The target is the probable esterase KAI2 from Striga hermonthica.

Target sequence: MGNSEDYYGGMDQETMDHMLAAFEKNPTSFYMDAALLLVGGSPESVAVEEFKRTMVKERPDIVLHRARWMYSYELRPYLDQITIPCHVIQSSKDPMMPVEVAEYIHRSLSGRSVLELIPTEGHLPHLSSPELTNPVLLRHIRQDI

Starting minibinder sequence: MKFIFRKLKNHPFVILPFMSYSQLVNLVKKLMKGLGEPFDPDDEDDEEDLKEVYSKSSFSSFFKNN

Predicted structure:
Amino acid sequence: MGNSEDYYGGMDQETMDHMLAAFEKNPTSFYMDAALLLVGGSPESVAVEEFKRTMVKERPDIVLHRARWMYSYELRPYLDQITIPCHVIQSSKDPMMPVEVAEYIHRSLSGRSVLELIPTEGHLPHLSSPELTNPVLLRHIRQDI
Amino acid sequence: MKFIFRKLKNHPFVILPFMSYSQLVNLVKKLMKGLGEPFDPDDEDDEEDLKEVYSKSSFSSFFKNN
Repeated sequence: MGNSEDYYGGMDQETMDHMLAAFEKNPTSFYMDAALLLVGGSPESVAVEEFKRTMVKERPDIVLHRARWMYSYELRPYLDQITIPCHVIQSSKDPMMPVEVAEYIHRSLSGRSVLELIPTEGHLPHLSSPELTNPVLLRHIRQDI
Repeated sequence: MKFIFRKLKNHPFVILPFMSYSQLVNLVKKLMKGLGEPFDPDDEDDEEDLKEVYSKSSFSSFFKNN
């Protein structure tokens, strides 16, 4: 869900659409140019380099499909159709998706849900902050809601 | 089927679009270690389960197979 309203505070829909168009045009260049933004931290970090190395092997059509559902399509009217238990886990400083989006998802799901913010920066905390992220994921995997 | 795959298949989730398959494999290995379920890279059932989790993860899956 892109930012279509001022109070979300994230990347606006025009910028999101521009990013997806750049990805569609040249996926490899997109990964090289966007790695630091998405991962956060230092440009020479192991996490930034691992992002670049692994993502260039992915099928671009699959990644684009997921990106459109995540960032381009308006999902807000449909969240109440999700009735299964959901764990919403996100970085507290995500450059792509502001915390308000995670809070909206949590409020809007019809089933049971929990929200937990990982105190880190980046869109990919599993990669950039595994020591903070992995214990949170493990606790949620063991938890039935 | 190992506990982690039962959980991931029964509770559909969205993989971030910029998470690669190899990143998912590494993450699942770490989580399996924490659960006491050792990952066996030669176990074809684990590989099949991982591929299924990866292939079915998107918001579109929530609306088709809830």

All structures here are computer predictions, and the effect of each mutation is inferred from them rather than measured.

Q: In the starting binder, L31 of helix 2 rests against target L137, L138 and I141. Is L31S bad news for predicted binding?

A: Yes, very bad news, so the starting sequence remains the working design, on which variants are built. The variant has no reliable modelled placement. Serine is probably too small and polar to cover this hydrophobic stretch of target helix.

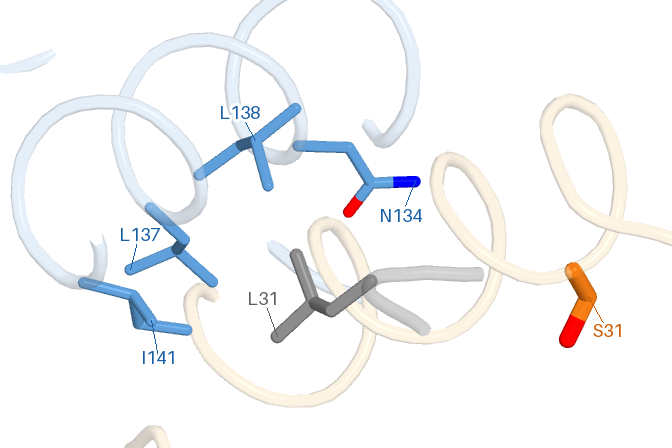
L31S is overlaid on the earlier pose near target L137, L138 and I141, with the old side chain gray, the new one orange and target residues blue. Dashes in these pictures mark polar contacts in a single prediction; the text goes by what most predictions agree on, which may be fewer bonds.

Q: Binder Y54, in helix 3, hydrogen-bonds to target E58 and lies against R66, which its backbone also bonds to. Would Y54H be a stronger or a weaker predicted candidate?

A: Much weaker, it seems, and it is dropped. Its position on the target is uncertain, but the shorter histidine may be unable to reach E58 while covering R66.

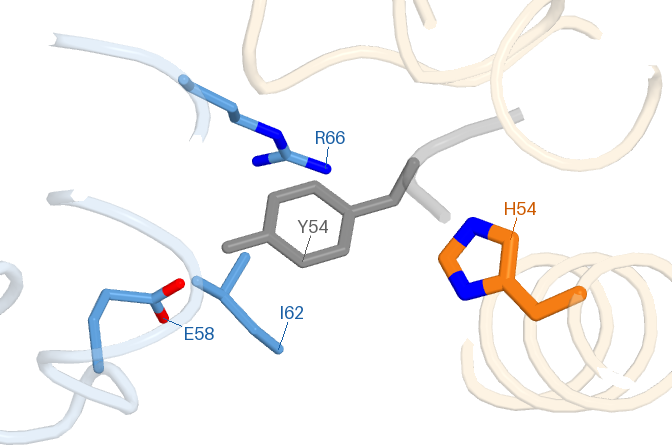
Y54H is overlaid on the earlier pose beside target E58, I62 and R66.

Q: Binder K7, in helix 1, touches target I141, bonds to the backbone of I141 and Q143, and forms a salt bridge with D144. L31 covers the target's L137 patch, and loop residue N66 grazes target Q81 and T83. What do K7V, L31F and N66M together do to predicted affinity?

A: It decreases sharply, and none is kept. No dependable pose emerges. Valine cannot make lysine's polar bonds, and phenylalanine may crowd the patch, but the causes cannot be separated.

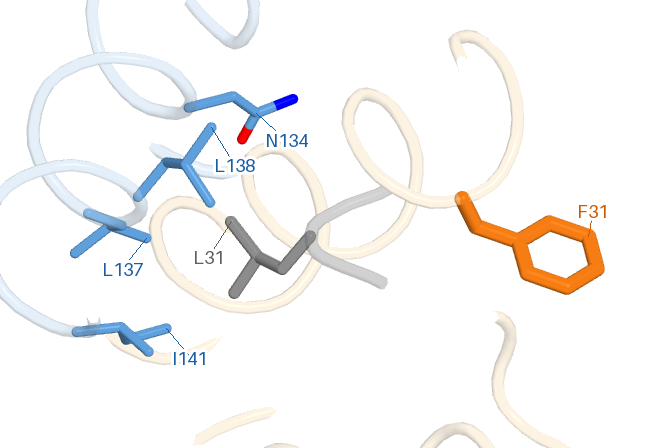
L31F is overlaid on the earlier pose near target L137, L138 and I141.

Q: Binder M19, in the loop before helix 2, leans on target H126. Does M19T hurt or help modelled binding?

A: It hurts, so methionine stays. The model cannot settle on a placement. Threonine shortens the side chain and adds a hydroxyl where a nonpolar surface may be preferred.

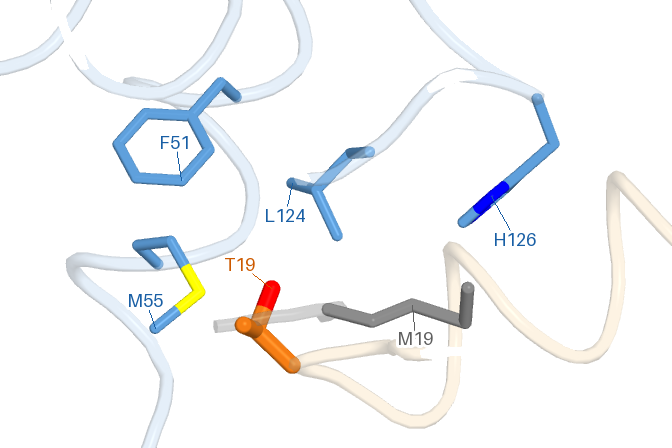
M19T is shown with target F51, M55, L124 and H126.

Q: Is M19E, which puts an acid in place of the binder's methionine against target H126, bad news for predicted binding?

A: Yes, it is bad news, and it is set aside. The pose is unreliable. Glutamate is about as long as methionine, so the likely cost is partly burying a charge.

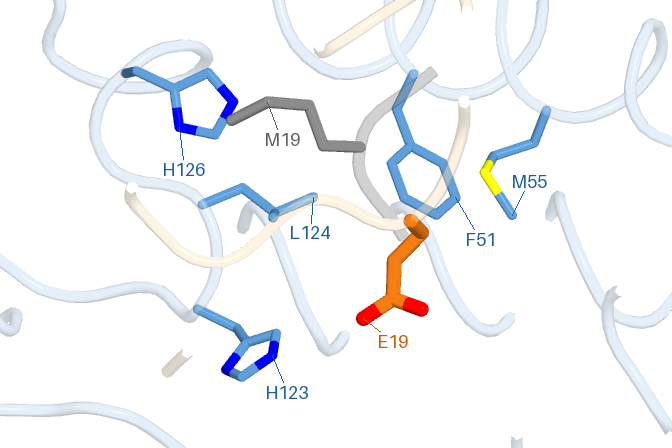
M19E is shown with target F51, M55, H123, L124 and H126.

Q: Would M19S, at that same contact with target H126, make a stronger or a weaker predicted candidate?

A: Far weaker, it seems, and it is discarded with no convincing pose. Serine offers even less nonpolar surface than threonine, which may explain the larger loss.

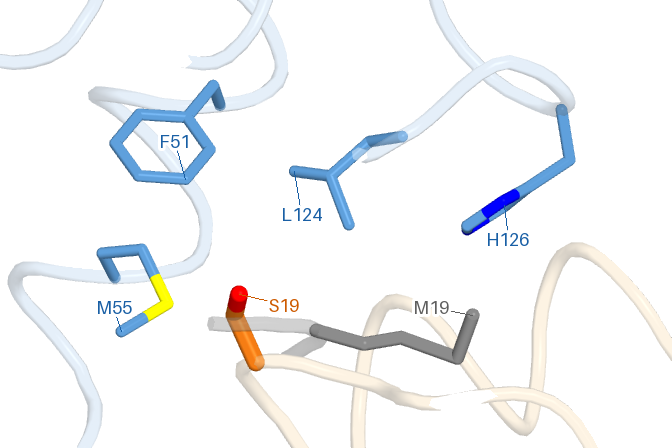
M19S is shown with target F51, M55, L124 and H126.

Q: In the binder's loops, S20 hydrogen-bonds to target T54 and touches E58, S60 bonds to target H65 and touches W69, and F63 nestles against target W69, Y78 and I82. How does combining S20P, S60H and F63Y affect expected affinity?

A: It decreases, and the working design stands. The docking is uncertain. Both serine hydroxyls disappear and a hydroxyl enters a largely hydrophobic contact, any of which could contribute.

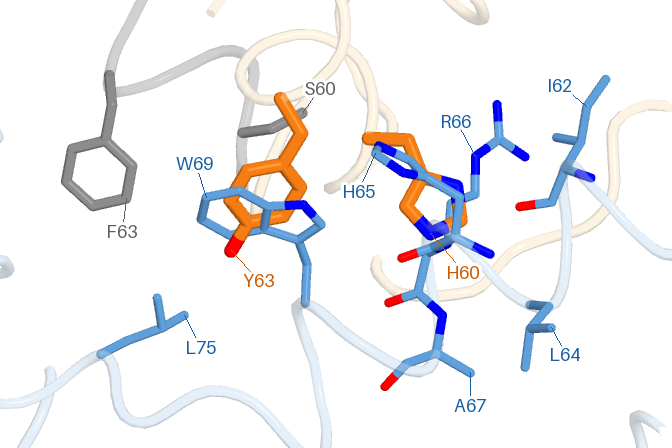
F63Y and S60H are overlaid on the earlier pose near target H65, R66, W69 and L75.

Q: Binder S22, in helix 2, brushes target T54. In helix 3, Y54 engages target E58 and R66, and S57 just reaches R66. Do S22D, Y54L and S57A together hurt or help predicted binding?

A: They hurt and are not adopted. No trustworthy pose results. Leucine cannot make tyrosine's bond to E58, a plausible cause that this variant does not isolate.

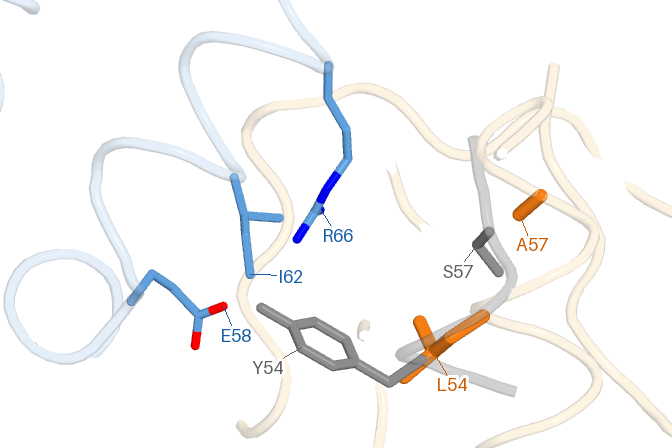
Y54L and S57A are shown with target E58, I62 and R66.

Q: Binder L31 sits against target L137, L138 and I141. Is L31Q bad news for modelled binding?

A: Yes, very bad news, and leucine stays. The placement is again unresolved. Glutamine is much nearer leucine's size than serine is, which suggests that the patch needs hydrophobic character as well as bulk.

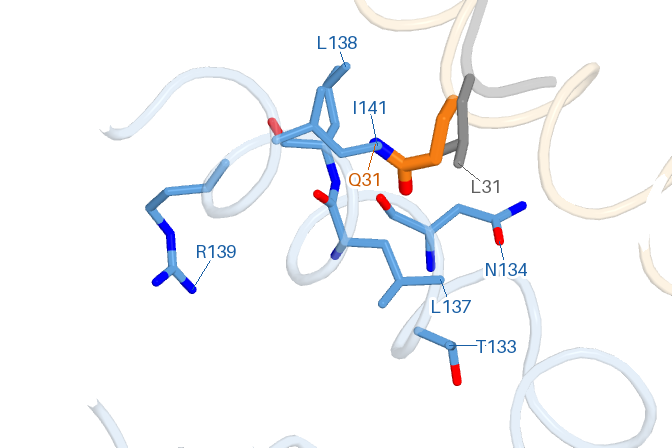
L31Q is overlaid on the earlier pose near target N134, L137, L138 and I141.

Q: Would M19I, replacing the binder's methionine beside target H126, give a stronger or a weaker predicted candidate?

A: Much stronger, it seems, and it becomes the working design. I19 still touches H126 while the loop rearranges. Binder P12 gains a backbone-to-backbone hydrogen bond with target strand residue H87, and binder F13 meets target I89 and L137. Binder L16 leaves target L124, and binder P17 eases off target R66 and A67. Isoleucine is nonpolar, unlike the other replacements here, and stiffer than methionine, so it may steady the loop.

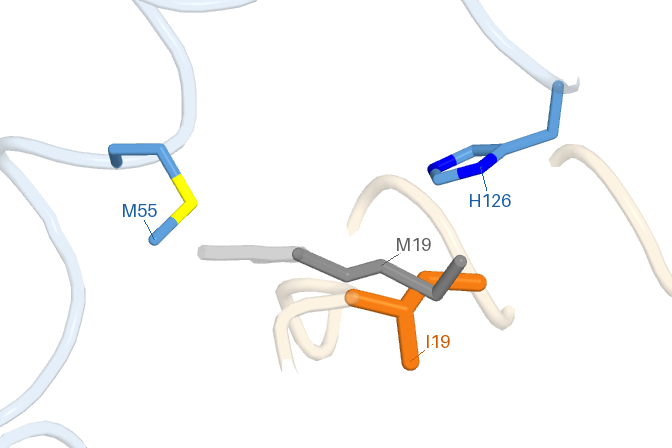
M19I is shown with target M55 and H126.

Q: Binder K7 now touches target I141, bonds to the Q143 backbone and pairs with D144. What is the effect of K7M on predicted affinity?

A: It decreases steeply, so lysine stays. M7 lies against I141 and D144, and binder S60 gains contact with target H65, but the hydrogen bond and salt bridge are gone. Lysine's charged tip probably matters more than its hydrocarbon stem.

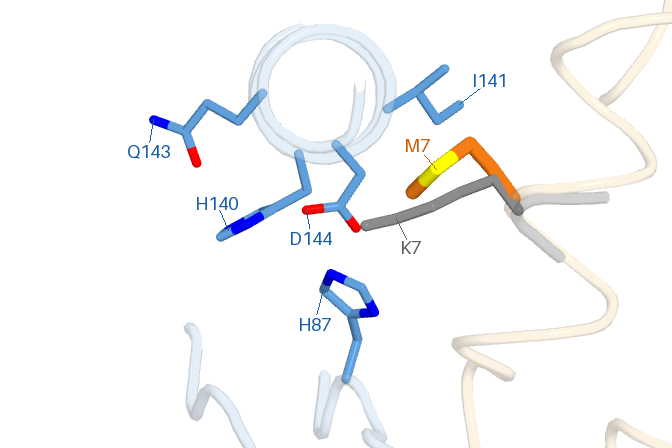
K7M is shown with target H87, I141, Q143 and D144.

Q: Binder loop residue P17 now only skims target R66 and M70. Does P17E hurt or help computed binding?

A: It helps, and joins M19I in the working design. E17 rests on M70 and hydrogen-bonds to R66 through its backbone. Binder K7 gains a bond to target H87 and binder P12 meets target C86, while binder L16 and Q23 lose interactions with target H126 and binder L31 leaves target I141. No salt bridge to R66 appears, so the benefit may come from freeing the backbone of proline's ring.

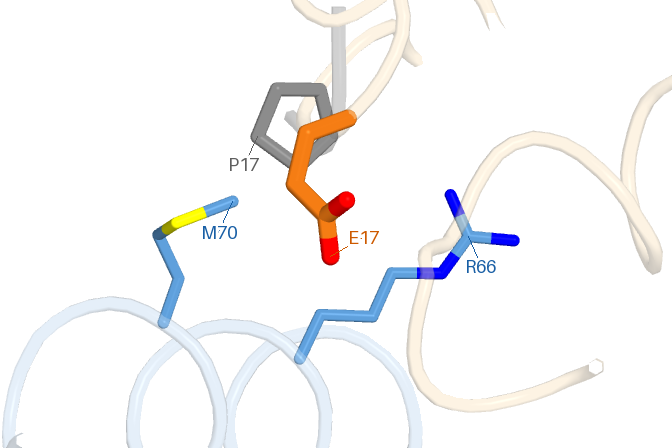
P17E is shown with target R66 and M70.

Q: Binder S20 touches target T54 and E58, L27 in helix 2 touches target H126 and L137, and N66 lies on target W69 with a backbone bond to H65. Are S20E, L27R and N66Q together bad news for predicted binding?

A: Yes, very bad news, and all are dropped. There is no credible pose. E20 could repel target E58 and R27 brings charge to a hydrophobic contact, but neither is tested alone.

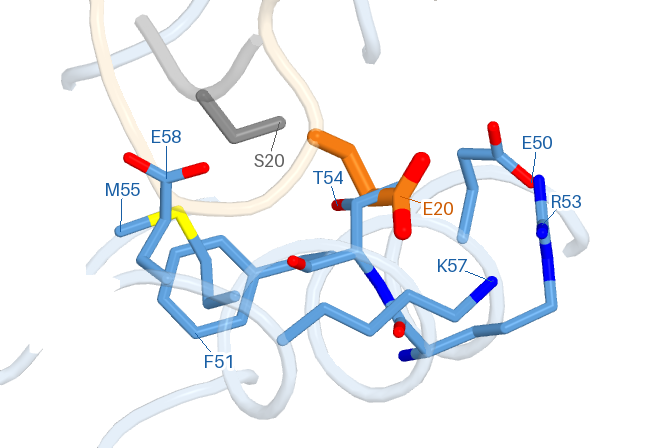
S20E is overlaid on the earlier pose near target T54, K57 and E58.

Q: Binder loop residue V14 pairs its backbone with that of target H87 and touches V88 and M97. Would V14I be a stronger or a weaker predicted candidate?

A: Neither; it seems about equivalent, so valine stays. I14 keeps the pairing and V88 but loses M97. Binder Q23 regains its bond to target H126 and binder L31 returns to target I141, while packing on H126 thins. Both branched residues suit an extended backbone, which may be what counts.

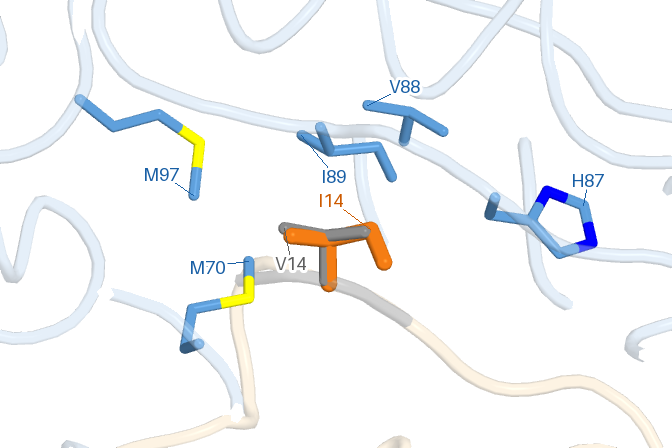
V14I is shown with target H87, V88, I89 and M97.

Q: Binder loop residue F18 sits among target R66, A67, M70, Y71 and H123. What does F18E do to expected affinity?

A: It decreases greatly, and phenylalanine stays. E18 makes only glancing contact with target M55, Y71, H123 and L124. The binder shifts, and its F3 and I4 leave target I141, although its K7 regains the salt bridge to target D144. A carboxylate probably cannot replace a ring in this largely nonpolar pocket.

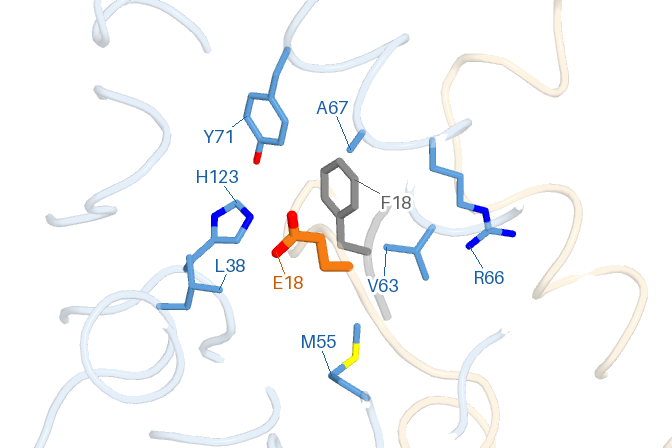
F18E is shown with target M55, R66, A67, Y71 and H123.

Q: Binder V14 pairs with target H87 and touches V88 and M97, L27 lies on target H126 and L137, and S55 in helix 3 grazes target R66. Do V14L, L27Q and S55E together hurt or help predicted binding?

A: They hurt badly and are discarded, with no dependable pose. Making position 27 polar again accompanies a large loss, though the other mutations could be responsible.

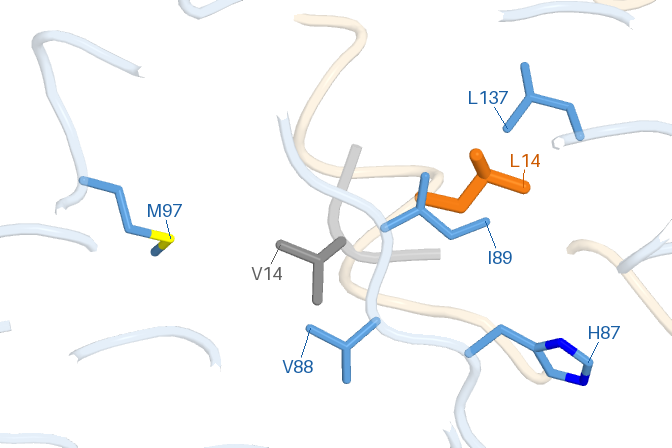
V14L is shown with target H87, V88, I89, M97 and L137.

Q: Binder S22 makes only light contact with target T54. Is S22D alone bad news for modelled binding?

A: Yes, it is bad news, and serine stays. D22 rests on T54 and forms a salt bridge with target K57, but the binder moves. Its K2 reaches target Q90 and M97, while its F3 and I4 leave target I141 and its K7 loses the bond to target H87. The short aspartate may reach K57 only at the expense of contacts elsewhere.

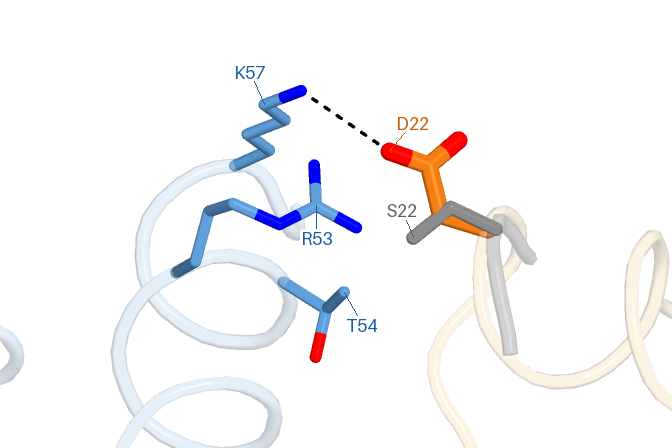
S22D is shown with target R53, T54 and K57.

Q: Binder loop residue P12 touches target I84 and C86 and pairs with the H87 backbone. In helix 2, S22 brushes target T54, and G34 bonds through its backbone to target R142. Would P12I, S22E and G34M together make a stronger or a weaker predicted candidate?

A: Stronger, it seems, and all are carried forward. I12 keeps proline's contacts and adds a backbone bond to target P85, using an amide hydrogen that proline lacks. E22, longer than aspartate, forms salt bridges with target R53 and K57, despite nearby E50's like charge. M34 trades the R142 bond for packing on target N134, P135 and L138. Binder H11 replaces K7 at target H87, and binder L8 meets target I141. Each mutation could plausibly help, but none can be credited alone.

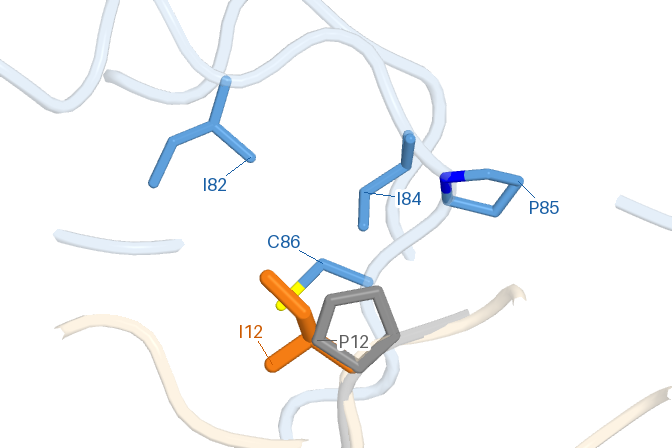
P12I is shown with target I82, I84, P85 and C86.

This last design, carrying P12I, P17E, M19I, S22E and G34M, is the best overall. It is predicted to bind far better than the start, with a confidently modelled interface.

Final sequence: MKFIFRKLKNHIFVILEFISYEQLVNLVKKLMKMLGEPFDPDDEDDEEDLKEVYSKSSFSSFFKNN

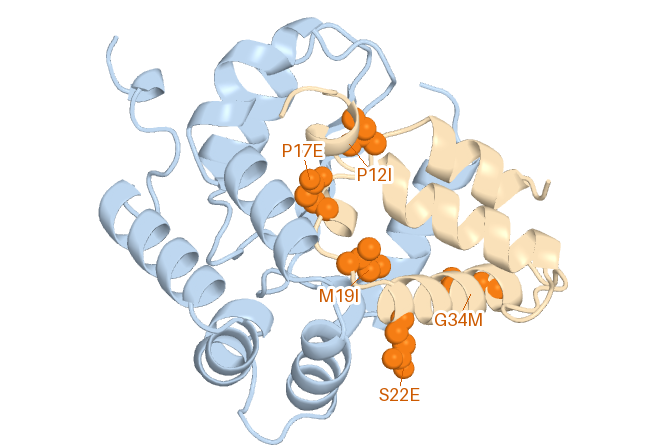
The final complex is shown with the target pale blue, the binder pale orange and the side chains that differ from the start as orange spheres.

Q: What do the predictions favor in a binder for this target?

A: They favor an extended loop whose backbone, at binder positions 12 and 14, pairs with target P85 and H87, with valine or isoleucine at 14. The same loop does best with glutamate rather than proline at 17, phenylalanine at 18 in the pocket by target M70 and Y71, and isoleucine at 19 against target H126.

On the target helix spanning N134 to R142, they favor hydrophobic cover, including leucine at binder position 31. They also favor lysine at 7, bonding to the target backbone near Q143, and tyrosine at 54, bridging target E58 and R66. Isoleucine at 12, glutamate at 22, methionine at 34 and leucine at 27 have support only from combined mutations. Binder F59, F62 and F63 cover the surface around target W69 and I82 but are never changed alone.

The predictions disfavor polar or charged side chains at binder positions 18, 19 and 31, removal of the charge at 7, histidine at 54, and aspartate at 22, whose salt bridge comes with a shifted pose.